# Designing a minibinder against a CarD C-terminal domain-containing protein

The target is a bacterial CarD C-terminal domain-containing protein.

Target sequence: MNLKVGDFVSGNGISIGEFLGIQELGIQGTDHFMKIKDSHKQAIHYLPVSSESNFRKLPSRSTITRNLGILKDEKAIDIGEIEGSRYNYFKAKLEKNEFKSEIEVFHDLQVLKRDKEATLGEKKLLNGLKEKLVYELGHILAKDSKEVEGMLELQ

Starting minibinder, 77 residues: MTEKEALEVVKDFLGDDADEYELKEVEKEGNDFKVAAYNKENPDALPGAMLIIVDEEGNLTEIISFGPPEDVAKYLQ

Folding the sequences together gives this model.
């Protein structure tokens, strides 16, 4: 991924972070870290440069529009095909750090909740994911949280 | 601000994940507190450890993440 100072990224527990460059840290200044300002939590993160692969850039408005169409499906995307733990499946899918995958998991969790089939762990996962998506989309689309929550509701 | 209060700030930051970490080595450096958090449940995770800076007012200001947890020692001196 070709990051430039000022690019916005998501990943590694950071909902939206501004890449501020590479910082040398350590006793002799030999360790190289990504310097990222967390917009949501107002903290500076220093992460190993190997962490770059666990970040993604923010989606374009057209990517958002296309993927929000997933929420119009009355049926779950993956639930009927899951073998073993649904929770571990959803966690693994979210660890890909792909915007489409996040929307797909969000959709399936909302379907489970609507149908009164979501476990406590799945409800917690849904709430955390909702908070992340609301913040990220509000930033990209310049909309308040209530407007974005409306966009994320099951159709 | 006390050491205990700084540890509580870090626990609040970690939230539901706080049980996965062992918090150690709260040092005061000038007016700031340094808290080391080691991922005891998954030491191979990224991060496997963090050095978290809490200022005198109780704000979490910086987080340094490490792959190998032994790297934290480079920054505790």
């Amino acid at each position: 991924m070709n990051l430039k100072v000022g690019d916005f990224v998501s990943g590694n527990g950071i909902s939206i972070g501004e890449f501020l460059g590479i910082q040398e840290l350590g006793i002799q200044g030999t360790d190289h870290f990504m310097k990222i300002k967390d917009s949501h939590k107002q903290a500076i993160h220093y992460l190993p440069v190997s962490s770059e692969s666990n970040f993604r850039k923010l989606p374009s408005r057209s990517t958002i529009t296309r993927n929000l169409g997933i929420l119009k499906d009355e049926k779950a995307i993956d639930i009927g095909e899951i073998e073993g733990s649904r929770y571990n499946y959803f966690k693994a899918k979210l660890e890909k750090n792909e915007f489409k995958s996040e929307i797909e998991v969000f959709h399936d969790l909302q379907v489970l909740k609507r149908d009164k089939e979501a476990t406590l762990g799945e409800k917690k996962l849904l709430n955390g994911l909702k908070e992340k998506l609301v913040y990220e989309l509000g930033h990209i689309l310049a909309k308040d949280s209530k407007e974005v929550e409306g966009m994320l509701e099951l159709q | 601000m006390t050491e205990k209060e700084a540890l509580e700030v870090v626990k609040d930051f970690l939230g539901d994940d706080a049980d996965e970490y062992e918090l150690k080595e709260v040092e005061k450096e000038g007016n700031d507190f340094k808290v080391a958090a080691y991922n005891k449940e998954n030491p191979d995770a990224l991060p496997g450890a963090m050095l978290i800076i809490v200022d005198e007012e109780g704000n979490l200001t910086e987080i340094i993440s490490f792959g190998p947890p032994e790297d934290v020692a480079k920054y505790l001196q």

All structures and binding outcomes here come from computation, not from experiment.

## Mutant 1: L60Y+Y75N

L60Y+Y75N scores far below the starting design, which remains the current lead. Y75, in the binder's second helix, lies against target L25, G26 and F33 and hydrogen-bonds to target D31. Binder loop residue L60 only grazes target Q42 and A43. The mutant cannot be placed reliably on the target. Losing the ring at 75 is a likely cause, since a small, polar asparagine cannot cover the same hydrophobic surface, but the swaps are not tested separately.

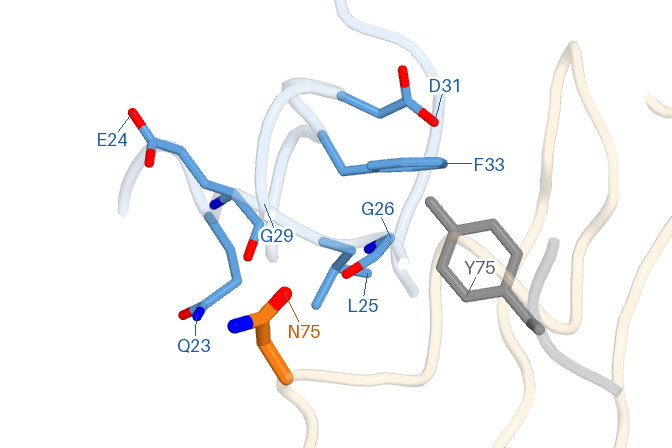
Y75N laid onto the earlier pose near target L25, G26, D31 and F33, with the old side chain gray, the new one orange and target residues blue. In every panel, a dashed line is a polar contact in that particular model; a bond that most other predictions lack is treated as absent in the text.

## Mutant 2: F13Y+I64M+Q77M

F13Y+I64M+Q77M scores below the current lead. In the binder's fourth strand, I64 packs against target L25, F33 and Y46, whereas methionine only brushes F33 and Y46. In its first helix, F13 rests on target K41, and tyrosine makes looser contact. The terminal M77 just reaches target I27. Binder E62 and S65 also lose their packing, which suggests that the strand sits less snugly.

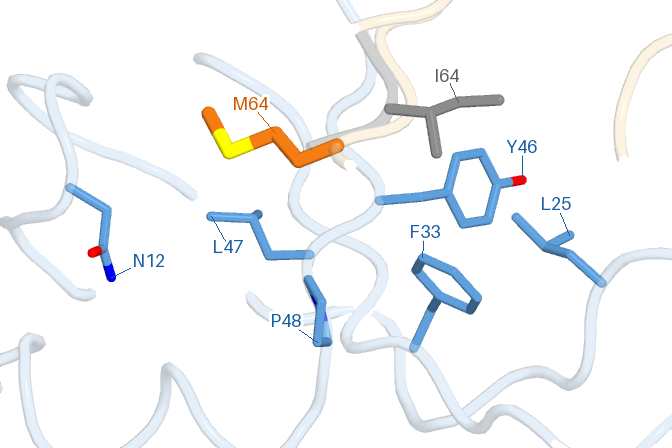
I64M beside target L25, F33 and Y46.

## Mutant 3: F66W+K74R+Y75F

With F66W+K74R+Y75F, the design scores below the current lead. Binder W66, in the fourth strand, still meets target F33, and R74, in the second helix, keeps the salt bridge to target D31. Phenylalanine at 75 preserves the ring contacts but lacks the hydroxyl that bonds to D31. Binder I64 also slips off target L25 and F33, so either loss could contribute.

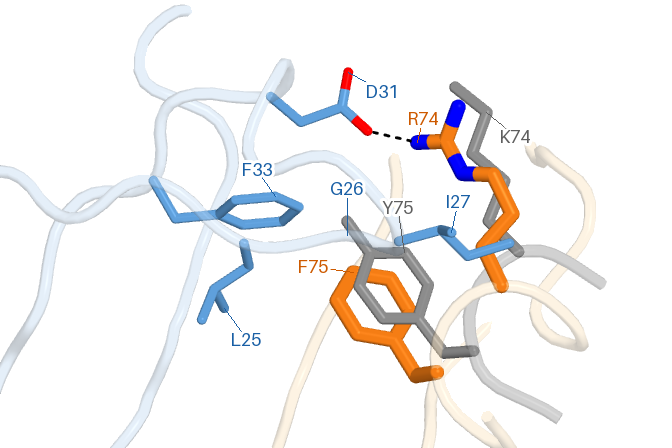
Y75F and K74R with target L25, G26, D31 and F33.

## Mutant 4: D16F+E62H+S65M

D16F+E62H+S65M also scores below the current lead. Binder loop residue D16 has no stable partner, while F16 gains packing and a backbone hydrogen bond with target K124. In the fourth strand, H62 keeps the contact with target Y46 and adds target I44. M65, like serine, pairs with the backbone of target Y46 and touches target L47. These contacts do not explain the drop.

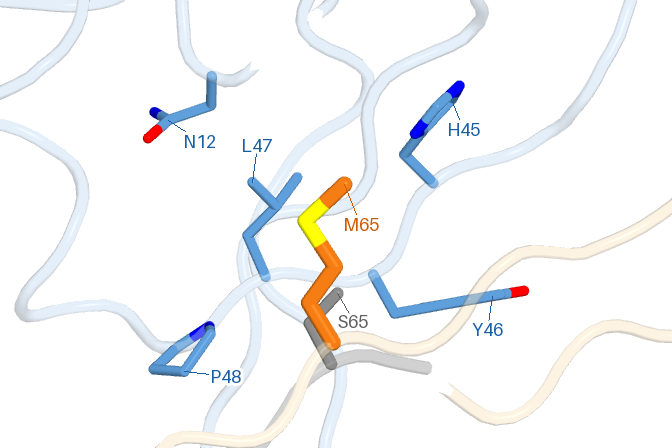
S65M near target H45, Y46, L47 and P48.

## Mutant 5: T61L+S65L

The pair T61L+S65L scores below the current lead. In the lead, binder T61, I63 and S65 form backbone hydrogen bonds with target I44 and Y46, joining the two proteins strand to strand. The mutant docks differently. The backbone of L65 now pairs with target I44, and L61 is left skimming target L47 and P48. Side chains can apparently shift even a pairing made by backbone atoms.

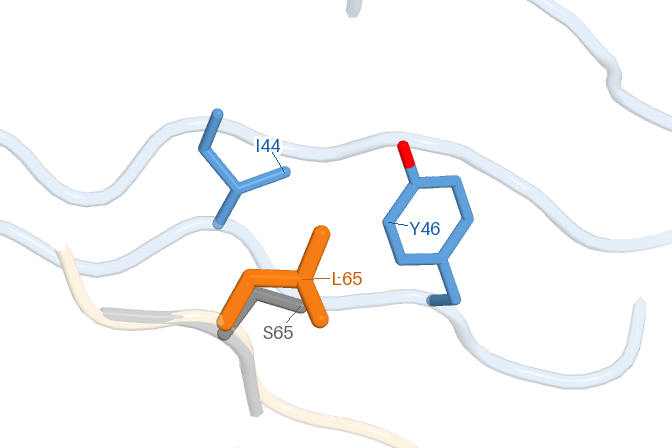
S65L with target I44 and Y46, the old binder laid onto the new pose.

## Mutant 6: L46K+S65L

L46K+S65L likewise scores below the current lead. Binder loop residue L46 lightly touches target N54, and lysine finds no lasting contact. The pose changes again, with binder L65 bonding to the backbone of target I44 and leaning on target Y46. Because both shifted mutants share S65L, that swap is the likely cause. Size alone seems insufficient, as methionine keeps the original pairing, so leucine's branching may matter.

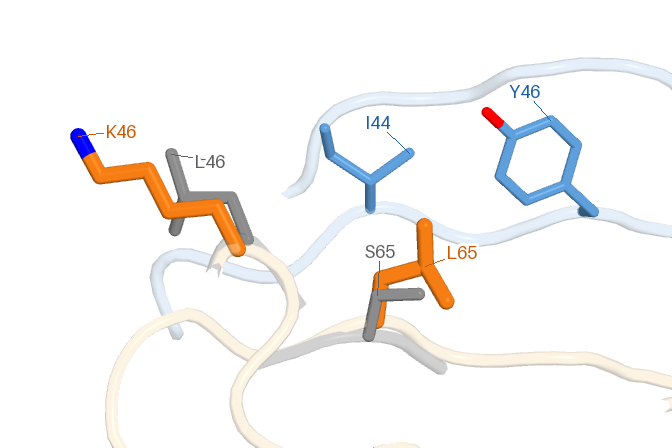
S65L and L46K with target I44 and Y46, the old binder overlaid on the new pose.

## Mutant 7: L60Y+I63V+G67Y

L60Y+I63V+G67Y scores above the starting design and becomes the current lead. Binder Y60 settles against target K41, where an aromatic ring can lie along lysine's aliphatic stem. V63 keeps the backbone bonds to target I44 and Y46 and the packing on target H45; like isoleucine, valine is β-branched and suits a strand. Loop residue Y67 only grazes target P48, as glycine does.

Elsewhere, binder F13 gains a backbone hydrogen bond to target K41, E20 a salt bridge to target K91, and E62 a hydrogen bond to target Y46. No single swap can take the credit, but the tolerance of L60Y here points further to Y75N as the trouble in mutant 1.

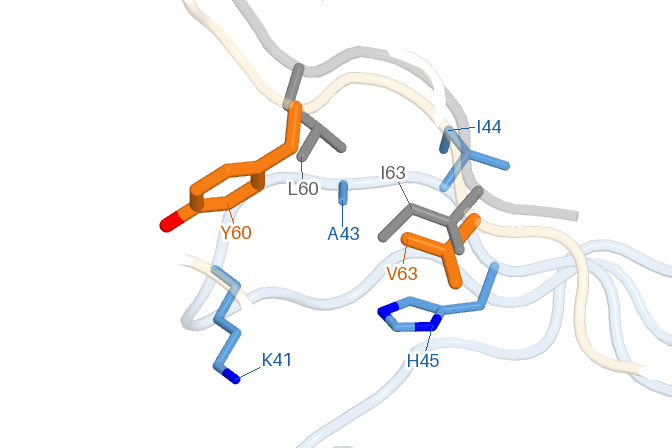
I63V and L60Y beside target K41, A43, I44 and H45.

## Mutant 8: L46V+E62M+K74T

L46V+E62M+K74T scores far below the new lead. Binder V46 packs against target N54, and D16 gains a backbone hydrogen bond to target K124. However, M62 touches target Y46 without glutamate's hydrogen bond, and binder T61 loses its backbone bond to target I44. Position 74 trades a faint contact with target D31 for one with target I27. Frayed strand pairing may outweigh the gains.

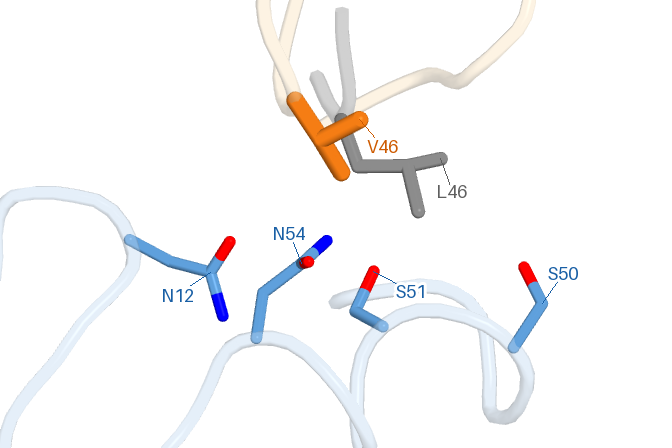
L46V among target N12, S50, S51 and N54.

## Mutant 9: E20R+E62W+Y75M

For E20R+E62W+Y75M, the score falls far below the current lead's. No dependable pose emerges, so only the old contacts offer clues. Arginine in the binder loop at 20 would put a positive charge opposite target K91. Tryptophan at 62 replaces the carboxylate that bonds to target Y46. Methionine at 75 gives up both the ring and the hydrogen bonds to target G26 and D31. As in mutant 1, removing this ring coincides with an uncertain pose.

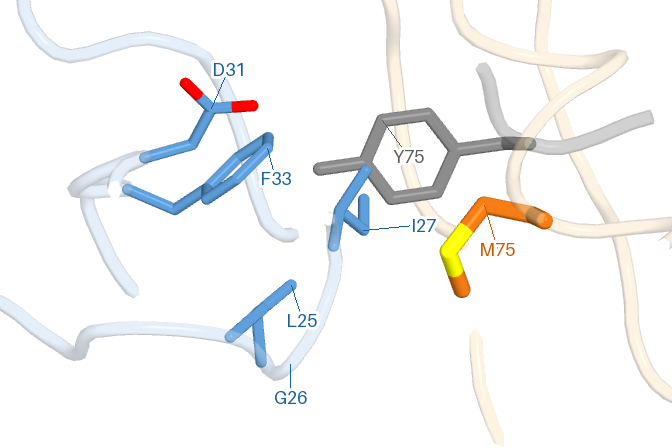
Y75M with target L25, G26, D31 and F33.

## Mutant 10: D17E+L46F+P68K

D17E+L46F+P68K scores above the current lead, and all three loop swaps carry forward. Where binder L46 only skims the surface, F46 packs against target N12, L47, P48 and S51. Binder Y67 now rests on target S50 and hydrogen-bonds to it and to the backbone of target S51. Neither 17 nor 68 holds a stable contact in the mutant. The broad ring at 46 is therefore the most plausible contributor, although it is not tested alone.

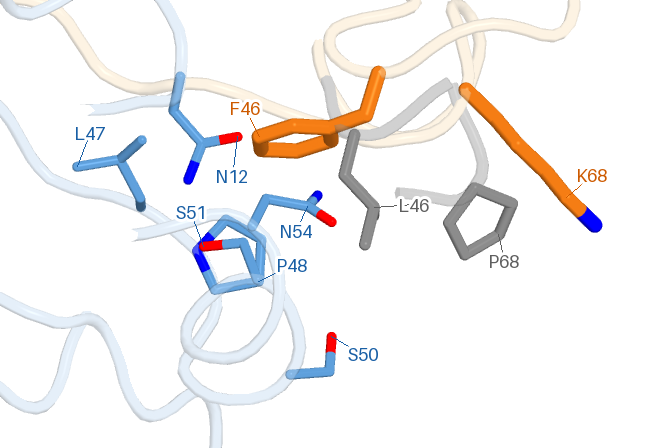
L46F and P68K with target N12, L47, P48 and S51.

## Mutant 11: F46W+E62H+F66W

F46W+E62H+F66W scores about level with the current lead, which is kept. Binder W46 retains phenylalanine's contacts and adds a hydrogen bond to target N12. W66 stays on target F33, and position 62 moves from target Y46 to I44. Meanwhile, binder S65 and Y67 lose packing, and Y75 loses its bond to target D31. The larger rings appear to fit, with no net benefit in this combination.

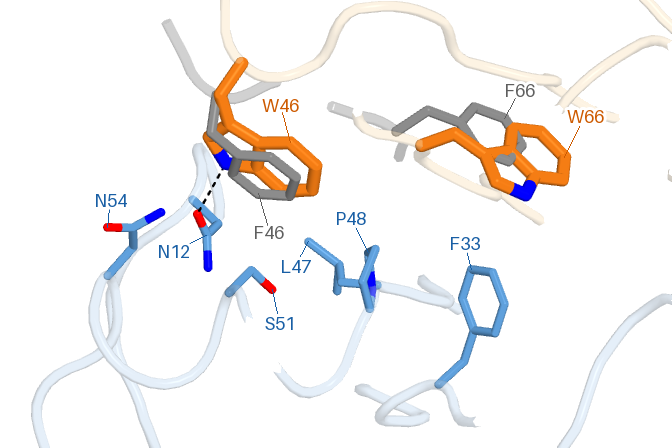
F46W and F66W near target N12, F33, L47 and P48.

## Mutant 12: F13K+I64V+Y67F

The swaps F13K+I64V+Y67F score far below the current lead. Binder F13 contacts target K41 and A43, but lysine holds neither, perhaps because it repels K41. The shorter V64 keeps target F33 while losing target L25 and Y46. F67 gives up tyrosine's hydrogen bonds and lies against target N12, L47, S51, N54 and F55. That new packing belongs to a different pose and does not seem to repay the losses.

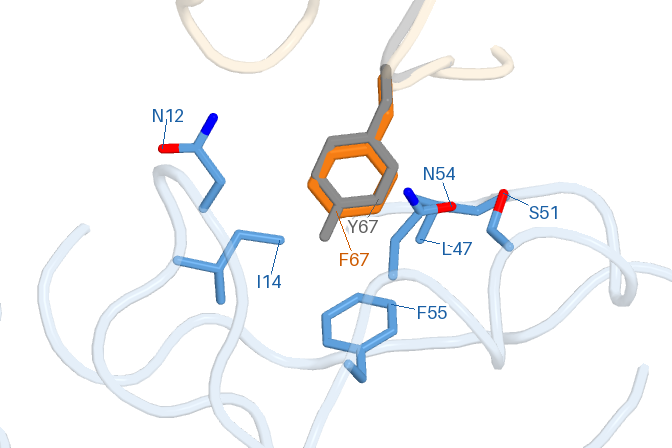
Y67F among target N12, L47, S51, N54 and F55, the old binder laid onto the new pose.

## Mutant 13: I64F+F66L

I64F+F66L scores roughly even with the current lead and is not adopted. Binder F64 reaches target L25 and Y46 but no longer F33, which L66 still covers. Binder Y67 loses its packing on target S50 and its bond to target S51. This hydrophobic patch seems to accept the aromatic and aliphatic side chains trading places.

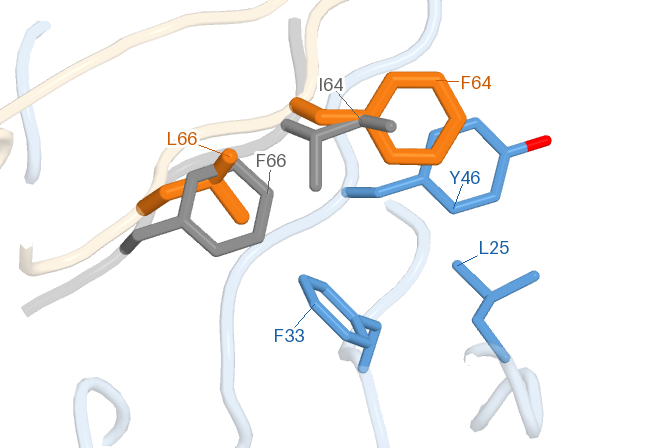
I64F and F66L with target L25, F33 and Y46.

## Mutant 14: F46E+E62A

F46E+E62A scores below the current lead. Glutamate at binder 46 only brushes target N12 and N54, and a carboxylate is probably a poor match for the nonpolar L47 and P48 that the ring covers. Alanine at 62 scarcely reaches target I44 and Y46. Binder F66 and Y67 also lose packing, so the cost may be spread across several sites.

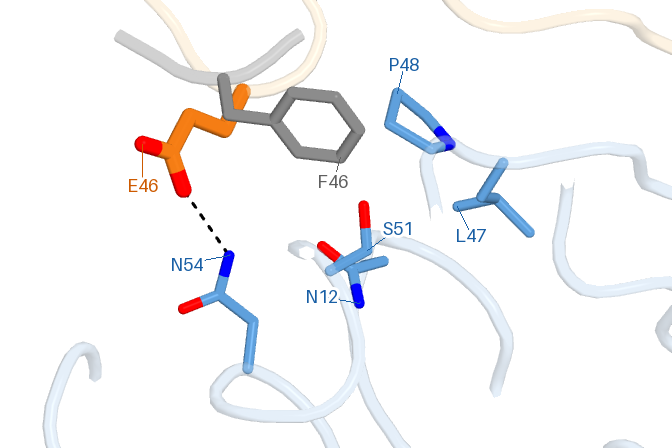
F46E near target N12, L47, P48 and N54.

## Mutant 15: D16Y+Y67L

D16Y+Y67L scores above the current lead and replaces it. Binder D16 touches only target K124, whereas tyrosine extends along that helix over K124, L125 and G128. Glycine has no side chain, which plausibly leaves room for a flat ring. Nearby, binder E17 gains a salt bridge to target K91, and E20 a hydrogen bond to target Y87. L67 keeps the packing on target P48 but drops the bonds to target S50 and S51, which appear dispensable here.

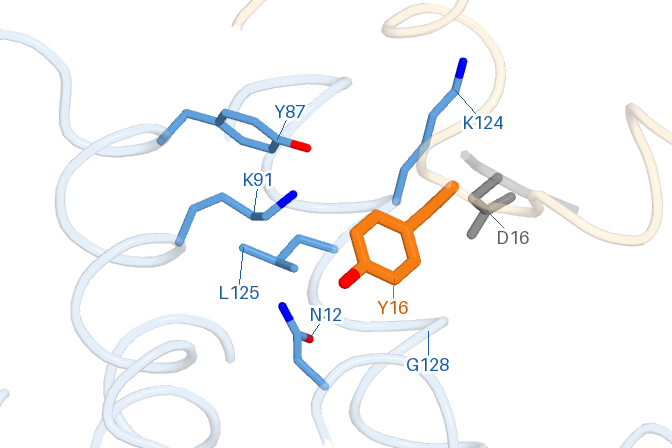
D16Y with target Y87, K91, K124, L125 and G128.

## Mutant 16: Y16F+F46L

With Y16F+F46L, the design scores below the current lead. Binder F16 covers the same target residues as tyrosine. L46, however, loses the ring's packing on target L47, P48 and S51 and merely grazes target N12 and N54. The contacts point to position 46, in agreement with mutants 10 and 14, though a role for the Y16 hydroxyl is not excluded.

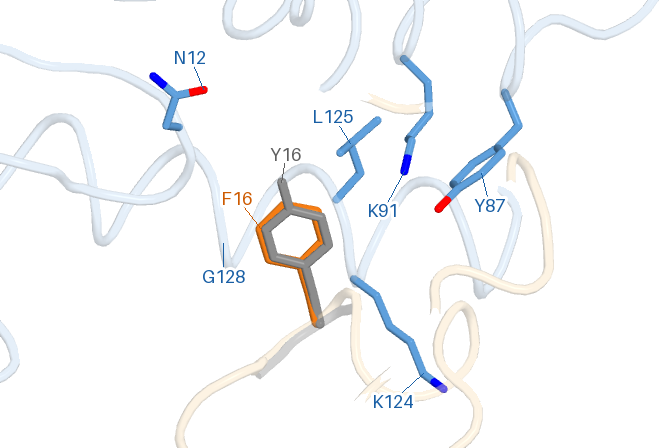
Y16F beside target K124, L125 and G128.

## The final design

Mutant 15 is the best design overall. It carries D16Y+D17E+L46F+L60Y+I63V+G67L+P68K relative to the start, scores far above it, and has a confidently predicted interface.

Final sequence: MTEKEALEVVKDFLGYEADEYELKEVEKEGNDFKVAAYNKENPDAFPGAMLIIVDEEGNYTEVISFLKPEDVAKYLQ

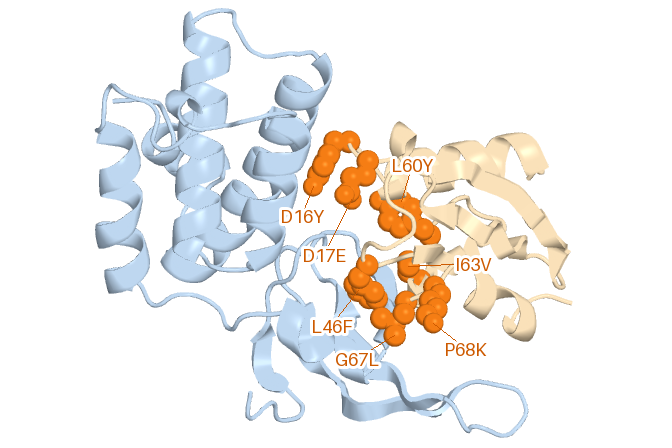
The whole final complex, with the target pale blue, the binder pale orange and side chains that differ from the start as orange spheres.

## What this target wants from a binder

The predictions favor a binder strand whose backbone at 61, 63 and 65 pairs with target I44 and Y46. The best design uses β-branched T61 and V63 and a small S65, with E62 resting on target Y46. Sizeable hydrophobic side chains at binder 64 and 66 cover the target's L25, F33 and Y46 patch. Binder Y75 extends that cover and, with a positive charge at 74, engages target D31.

Around this core, the predictions favor aromatic rings: binder 13 and 60 against target K41, 46 against target L47, P48 and S51, and 16 against target K124, L125 and G128. Glutamates at binder 17 and 20 complement target K91, and leucine suffices at 67 beside target P48.

The lower-scoring mutants suggest avoiding loss of the ring at binder 75 or 46, leucine at 65, methionine or valine at 64, and positive charges at 13 or 20, which face target lysines. Every mutant combines swaps, so each of these preferences remains an inference about predicted binding.